# Minibinder design review: a Petrotogaceae aldehyde dehydrogenase family protein

The target is an aldehyde dehydrogenase family protein from Petrotogaceae, possibly a single domain of it.

Target sequence: MKSFMKYYNEIKSLYQNQLDLTKKLGEIPNVFSRNVSKLLEMIYGEDKIDSKVISGYIEFVPDQEPYFRLKQQLIDFLGEDWENSDLSSIIGKMAKTAYNRYKRIMDDHDRTETFRLS

Starting minibinder: SLEEEVDALAERARRATPGQYQRVLERRKDLLERADVAYDAILAEEAAAAGAEEGEEEREKRRREKEKTFALIVRLFQLGGTKHKLYEALQ

Structure prediction before any mutation:
Amino acid sequence: MKSFMKYYNEIKSLYQNQLDLTKKLGEIPNVFSRNVSKLLEMIYGEDKIDSKVISGYIEFVPDQEPYFRLKQQLIDFLGEDWENSDLSSIIGKMAKTAYNRYKRIMDDHDRTETFRLS
Amino acid sequence: SLEEEVDALAERARRATPGQYQRVLERRKDLLERADVAYDAILAEEAAAAGAEEGEEEREKRRREKEKTFALIVRLFQLGGTKHKLYEALQ
């Protein structure tokens, strides 16, 4: 079974830092999709995929585990690696990290609204 | 045809200057959206045909069309990637 963890390890700190800088829920989907598409570009090479195109096939889904969805076109492009590697687990980890930031912003907003109304 | 439009865009991308490149990217997005619609329609036909008894000719035709459409999507995924990054650095 192939592992792509070394590529994730290269971007993990930058990705977390970008999430930590977000202040609004609407910023998180783009941080997630941009970093997943950068990961895929690092894995396959700039000559095989363009991260600007690929980001449009990656969706952050905060309402439902595993918190992300890929369009079928991208799944089919990934081919056997999607089924026979840790790639889906890595992207799921990235989605969970984004979800944790999403939830923290949402919880802070709810706490503030509760104090304001009370 | 969509294939002819992708062929033409690939040639434009090869020749594009930095000033022309944004229009190449916009066209690529348009062609991908059209290819995605076609691909999604084929996937829906596959799902509808699952569990049904369809002829082998119809299944093979759909498979060939799916492969043709997918090949165009792959070409569009790869179109101008290295040059794209170079031109972003110039911005």

All structures and binding effects here are model predictions, and experiments could show something different.

## 1. Y39D

With Y39D, the binder's predicted affinity falls sharply. In the parent, Tyr39 on helix 2 rests against target Gln73 and hydrogen bonds to target Asp76. The candidate cannot be placed reliably on the target. Aspartate probably offers too little surface for Gln73, and it brings a negative charge toward Asp76.

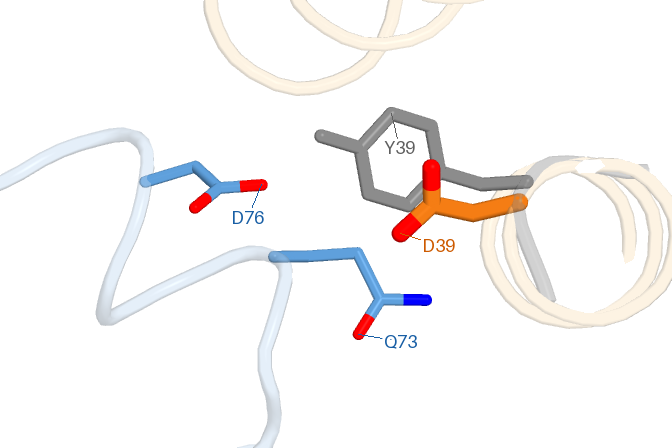
Y39D overlaid on the parent's pose near target Gln73 and Asp76, with the old side chain gray, the new one orange and target residues blue. Throughout, dashed lines are the polar contacts of just the one model drawn; only those that persist from model to model count as bonds in the text.

## 2. F70Q

Given F70Q, the model expects weaker binding. Binder Phe70, on helix 3, lies against target Asp76 and Phe77. Glutamine still touches Asp76 and hydrogen bonds to the backbone of target Gln73, but leaves Phe77. Binder Tyr39 picks up target Gln72 as Leu43 loses it, and binder Glu88 loses its salt bridge to target Lys52. The new hydrogen bond seems a poor trade for aromatic packing.

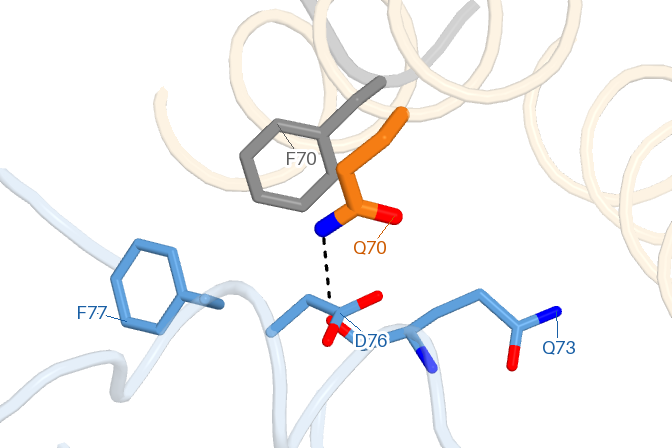
F70Q beside target Gln73, Asp76 and Phe77.

## 3. G81K

The predicted affinity for G81K shows a steep decline from the parent. Binder Gly81, on helix 4, only grazes target Glu46 and Asp50. Lysine forms salt bridges with target Glu41 and Asp50 and lies along Glu46, Asp47, Ile49 and Asp50. These favorable-looking contacts do not explain the result. Possibly glycine lets the helix approach this loop in a way that a long side chain disturbs.

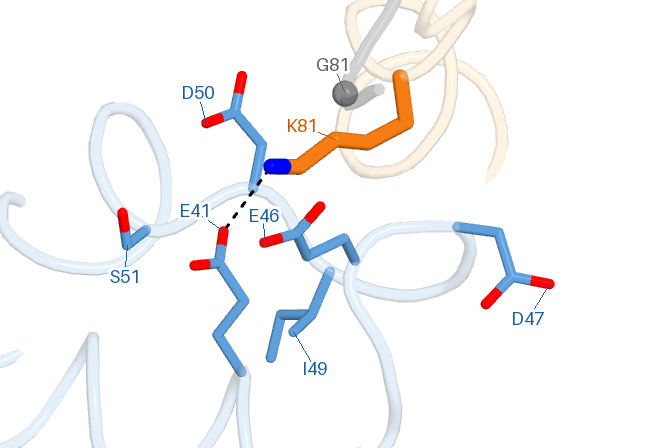
G81K among target Glu41, Glu46, Asp47, Ile49, Asp50 and Ser51.

## 4. K85L

The K85L candidate is predicted to bind less well than the parent. Binder Lys85, also on helix 4, forms salt bridges with target Glu41 and Glu46. Leucine keeps no lasting contact with the target, and the bridge from binder Glu88 to target Lys52 disappears too. Charge pairing appears to hold this helix in place.

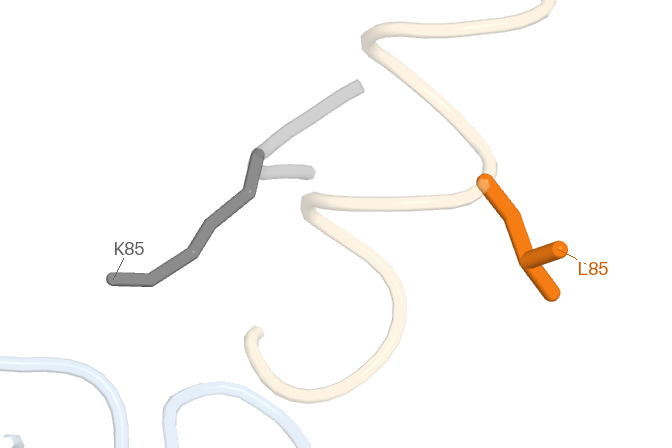
K85L with the parent overlaid on the candidate's pose, and no target residue near enough to draw.

## 5. I73K

With I73K, computed affinity drops far below the parent's. Binder Ile73, on helix 3, sits against target Gln73, and with lysine there the model finds no dependable binding arrangement. A flexible, charged side chain is probably costly in a spot that a compact hydrophobic one fills.

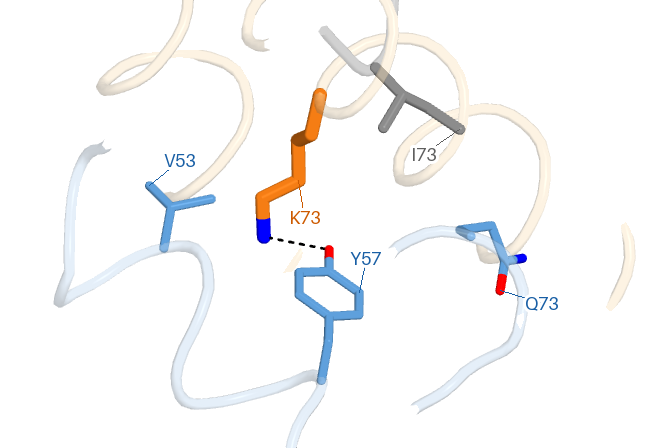
I73K near target Val53, Tyr57 and Gln73.

## 6. F70N

Given F70N, binding is expected to be greatly diminished. The mutation removes the binder ring that covers target Asp76 and Phe77, and the candidate's placement becomes uncertain. Both amides tried here suggest a need for nonpolar bulk. Asparagine may fare worse because it is shorter than glutamine and less suited to a helix.

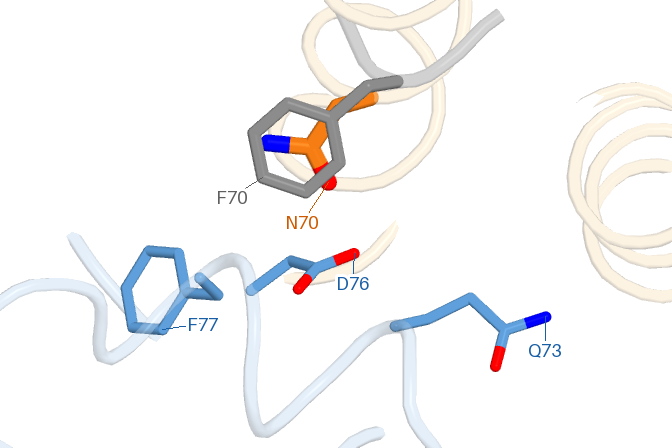
F70N beside target Gln73, Asp76 and Phe77.

## 7. R28W

For R28W, the affinity prediction is a large step down from the parent. Binder Arg28, on helix 2, pairs with target Asp50 while lying against target Val53. The tryptophan candidate yields no trustworthy complex. Its ring offers hydrophobic surface but no charge, so the missing salt bridge is a likely cause.

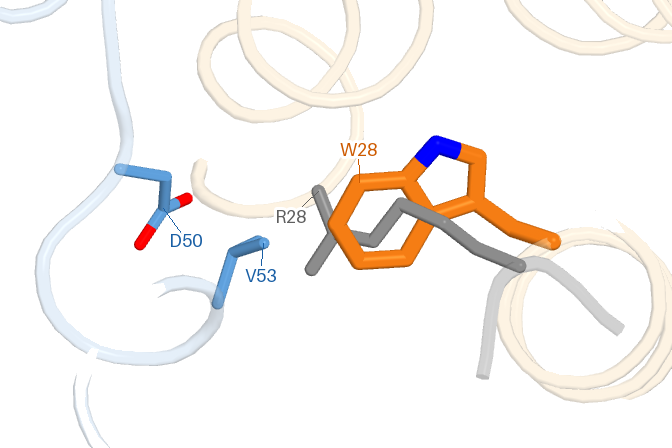
R28W next to target Asp50 and Val53.

## 8. D36S

Compared with the parent, D36S is predicted to bind much worse. Binder Asp36, on helix 2, hydrogen bonds to target Tyr57 and Gln73 and also nestles against Tyr57. With serine, the model cannot settle on a bound arrangement. A small hydroxyl seems an inadequate substitute for a carboxylate that serves both partners.

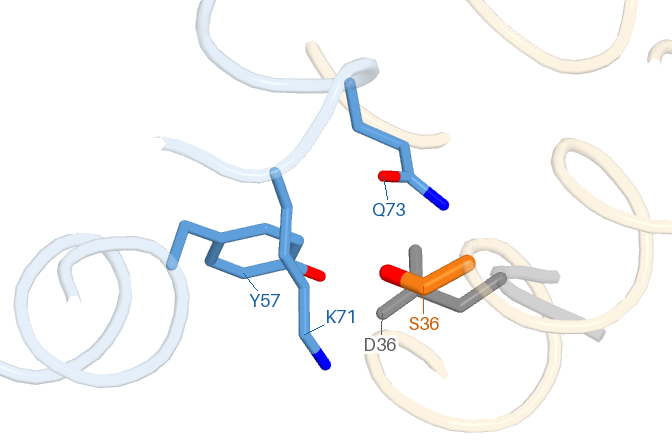
D36S overlaid on the parent's pose near target Tyr57, Lys71 and Gln73.

## 9. D40E

With D40E, predicted affinity rises. Binder Asp40, one turn along helix 2 from Asp36, hydrogen bonds to target Gln73, and glutamate does the same, so the contacts alone do not explain the gain. The extra methylene may ease the bond's geometry, and glutamate generally favors helices more than aspartate does. This candidate becomes the parent.

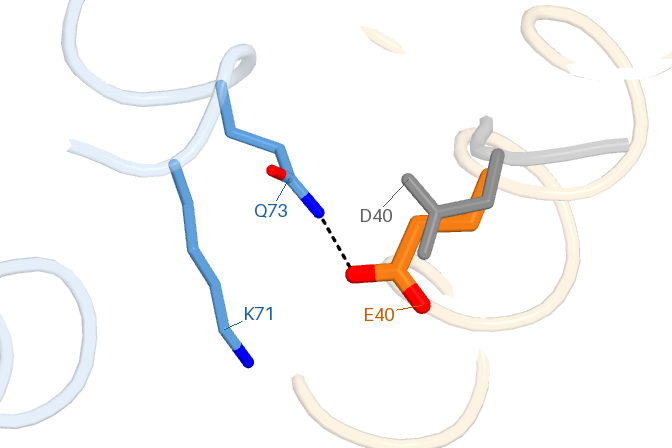
D40E near target Lys71 and Gln73.

## 10. Y39I

Given Y39I, the model expects far weaker binding. Isoleucine cannot reproduce the hydrogen bond from binder Tyr39 to target Asp76, and it offers no flat ring for target Gln73. The predicted complex is unreliable. Taken with Y39D, this suggests that neither polarity nor hydrophobicity alone replaces tyrosine's combination of ring and hydroxyl.

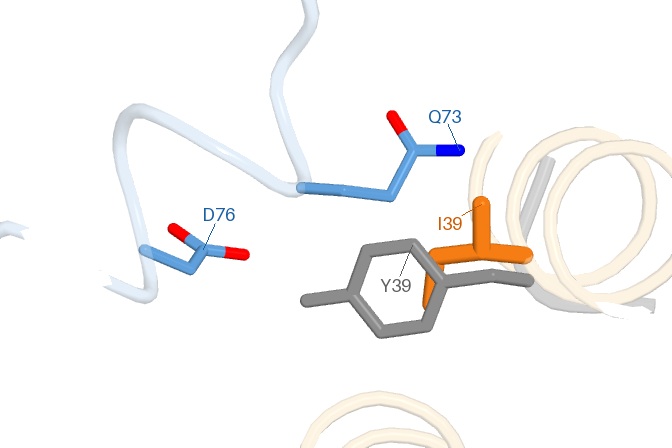
Y39I overlaid on the parent's pose beside target Gln73 and Asp76.

## 11. R28M

The computed affinity for R28M marks a severe decline from the parent. Methionine gives up arginine's salt bridge to target Asp50 and only brushes target Val53. On helix 3, binder Ile73 loses target Gln73, and binder Phe77 loses its backbone hydrogen bond to Asp50. Arg28 may therefore help seat the neighboring helix as well.

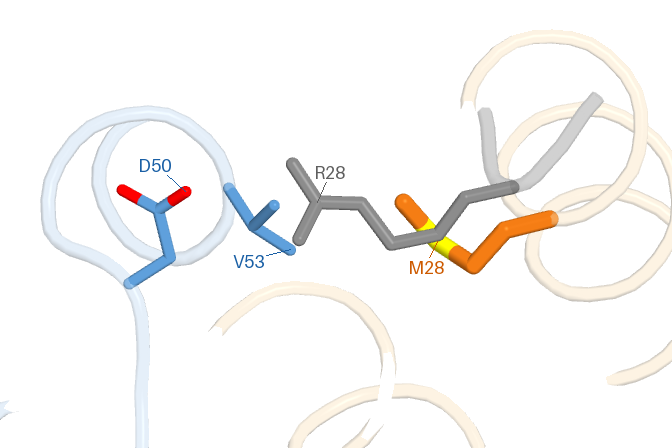
R28M next to target Asp50 and Val53.

## 12. R28E

The R28E candidate is judged by the model to bind much worse than the parent. Glutamate replaces the partner of target Asp50 with a like charge and scarcely reaches target Val53. The backbone bond from binder Phe77 to Asp50 is again lost. Aromatic, aliphatic and acidic replacements all do badly, which points to arginine's positive charge and reach.

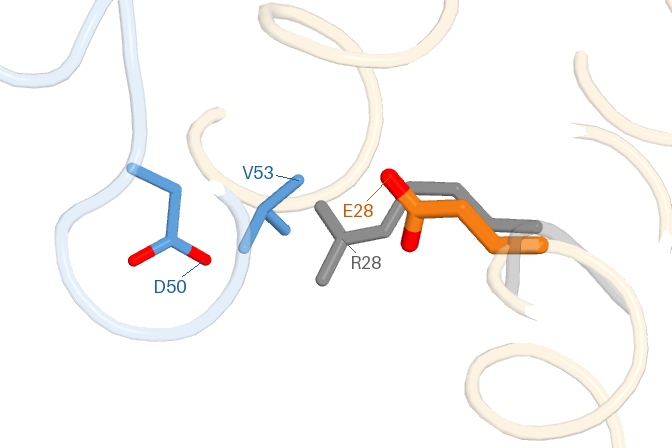
R28E next to target Asp50 and Val53.

## 13. F77Q

With F77Q, modelled affinity falls steeply. Binder Phe77, on helix 3, fits against target Val53, Ile54, Tyr57 and Phe77, while its backbone hydrogen bonds to that of target Asp50. The glutamine candidate has no well-defined position on the target. The ring is probably the central hydrophobic anchor, a role for which an amide is poorly suited.

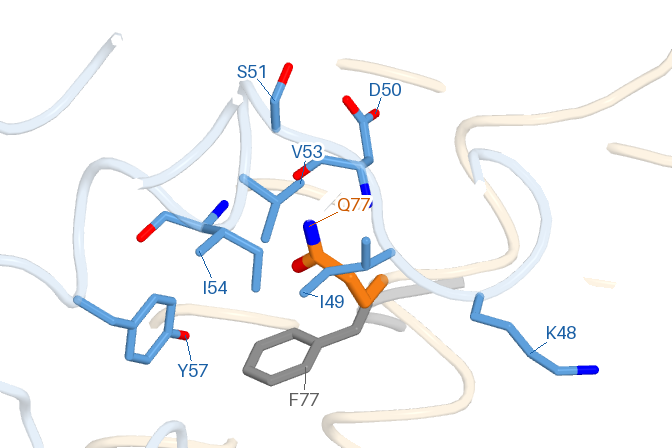
F77Q overlaid on the parent's pose among target residues including Asp50, Val53, Ile54 and Tyr57.

## 14. D36K

Given D36K, expected binding is much diminished, and the model cannot place the binder with confidence. Lysine is longer than binder Asp36, oppositely charged and unable to accept hydrogen bonds through its side chain. It probably cannot reproduce the close fit to target Tyr57 and Gln73.

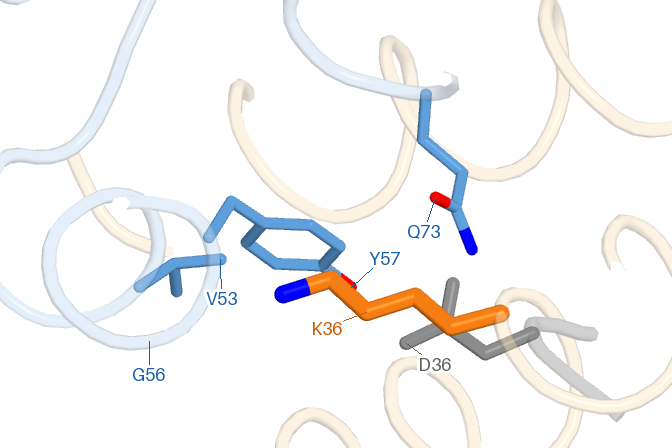
D36K overlaid on the parent's pose near target Val53, Gly56, Tyr57 and Gln73.

## 15. D36S

For D36S, now made in the parent carrying D40E, predicted affinity declines. Binder Ser36 keeps a hydrogen bond to target Tyr57 and bonds to target Gln73 through a backbone contact, but aspartate's packing against Tyr57 is gone. The penalty is milder than in candidate 8, perhaps because binder Glu40 steadies this region. Aspartate remains favored in both backgrounds.

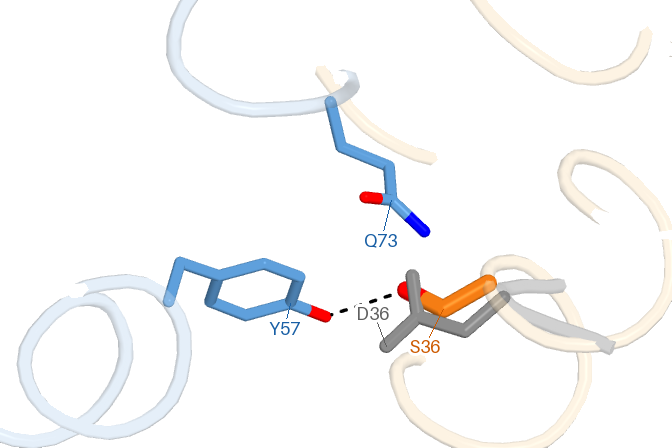
D36S beside target Tyr57 and Gln73.

## 16. Q78S

The Q78S candidate is predicted to bind better than the parent. Binder Gln78, on helix 3, touches only target Lys48. Serine keeps that contact, adds target Ile49 and hydrogen bonds to the backbone of target Asp47. The shorter side chain seems to let the loop settle closer while offering it a well-placed hydroxyl. The mutation is kept.

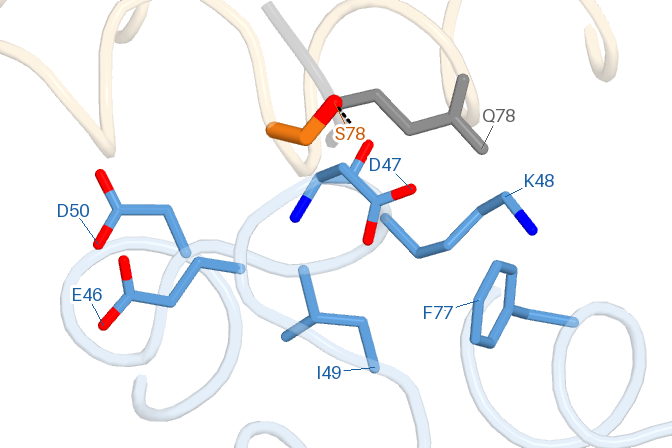
Q78S among target residues including Asp47, Lys48 and Ile49.

## The resulting design

The best design is D40E+Q78S, which has a confidently modelled interface and is predicted to bind far better than the starting binder.

Final sequence: SLEEEVDALAERARRATPGQYQRVLERRKDLLERADVAYEAILAEEAAAAGAEEGEEEREKRRREKEKTFALIVRLFSLGGTKHKLYEALQ

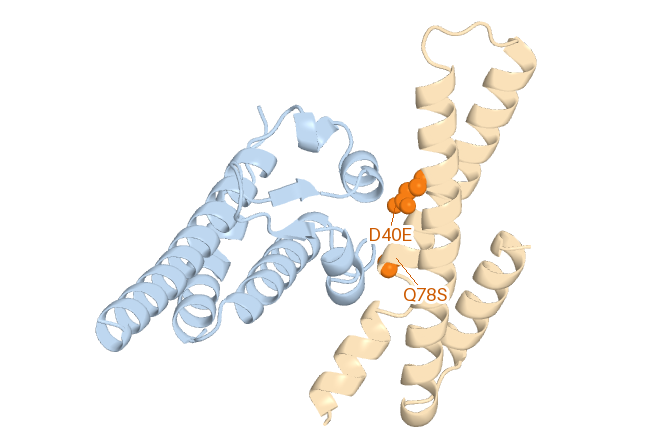
The whole final complex, with the target pale blue, the binder pale orange and the D40E and Q78S side chains as orange spheres.

## What this target wants

The predictions favor an aromatic center on helix 3. Binder Phe77 fills the patch formed by target Val53, Ile54, Tyr57 and Phe77, and binder Phe70 covers target Asp76 and Phe77. Binder Leu32, Leu43 and Val74 add nonpolar contacts, though none was varied.

On helix 2, the model prefers specific polar partners: Arg28 for target Asp50, Asp36 for target Tyr57 and Gln73, Tyr39 for target Gln73 and Asp76, and Glu40 for target Gln73. Facing the target loop from Glu46 to Asp50, it favors small binder residues, with serine at 78 and glycine at 81. On helix 4, binder Lys85 pairs with target Glu41 and hydrogen bonds to Ser51, while the untested binder Glu88 pairs with target Lys52.

The predictions argue against amides in place of binder Phe70 or Phe77, removing the positive charge at 28 or 85, and replacing Asp36 or Tyr39. They also disfavor lysine at binder positions 73 and 81, even where it forms new salt bridges, as it does at 81.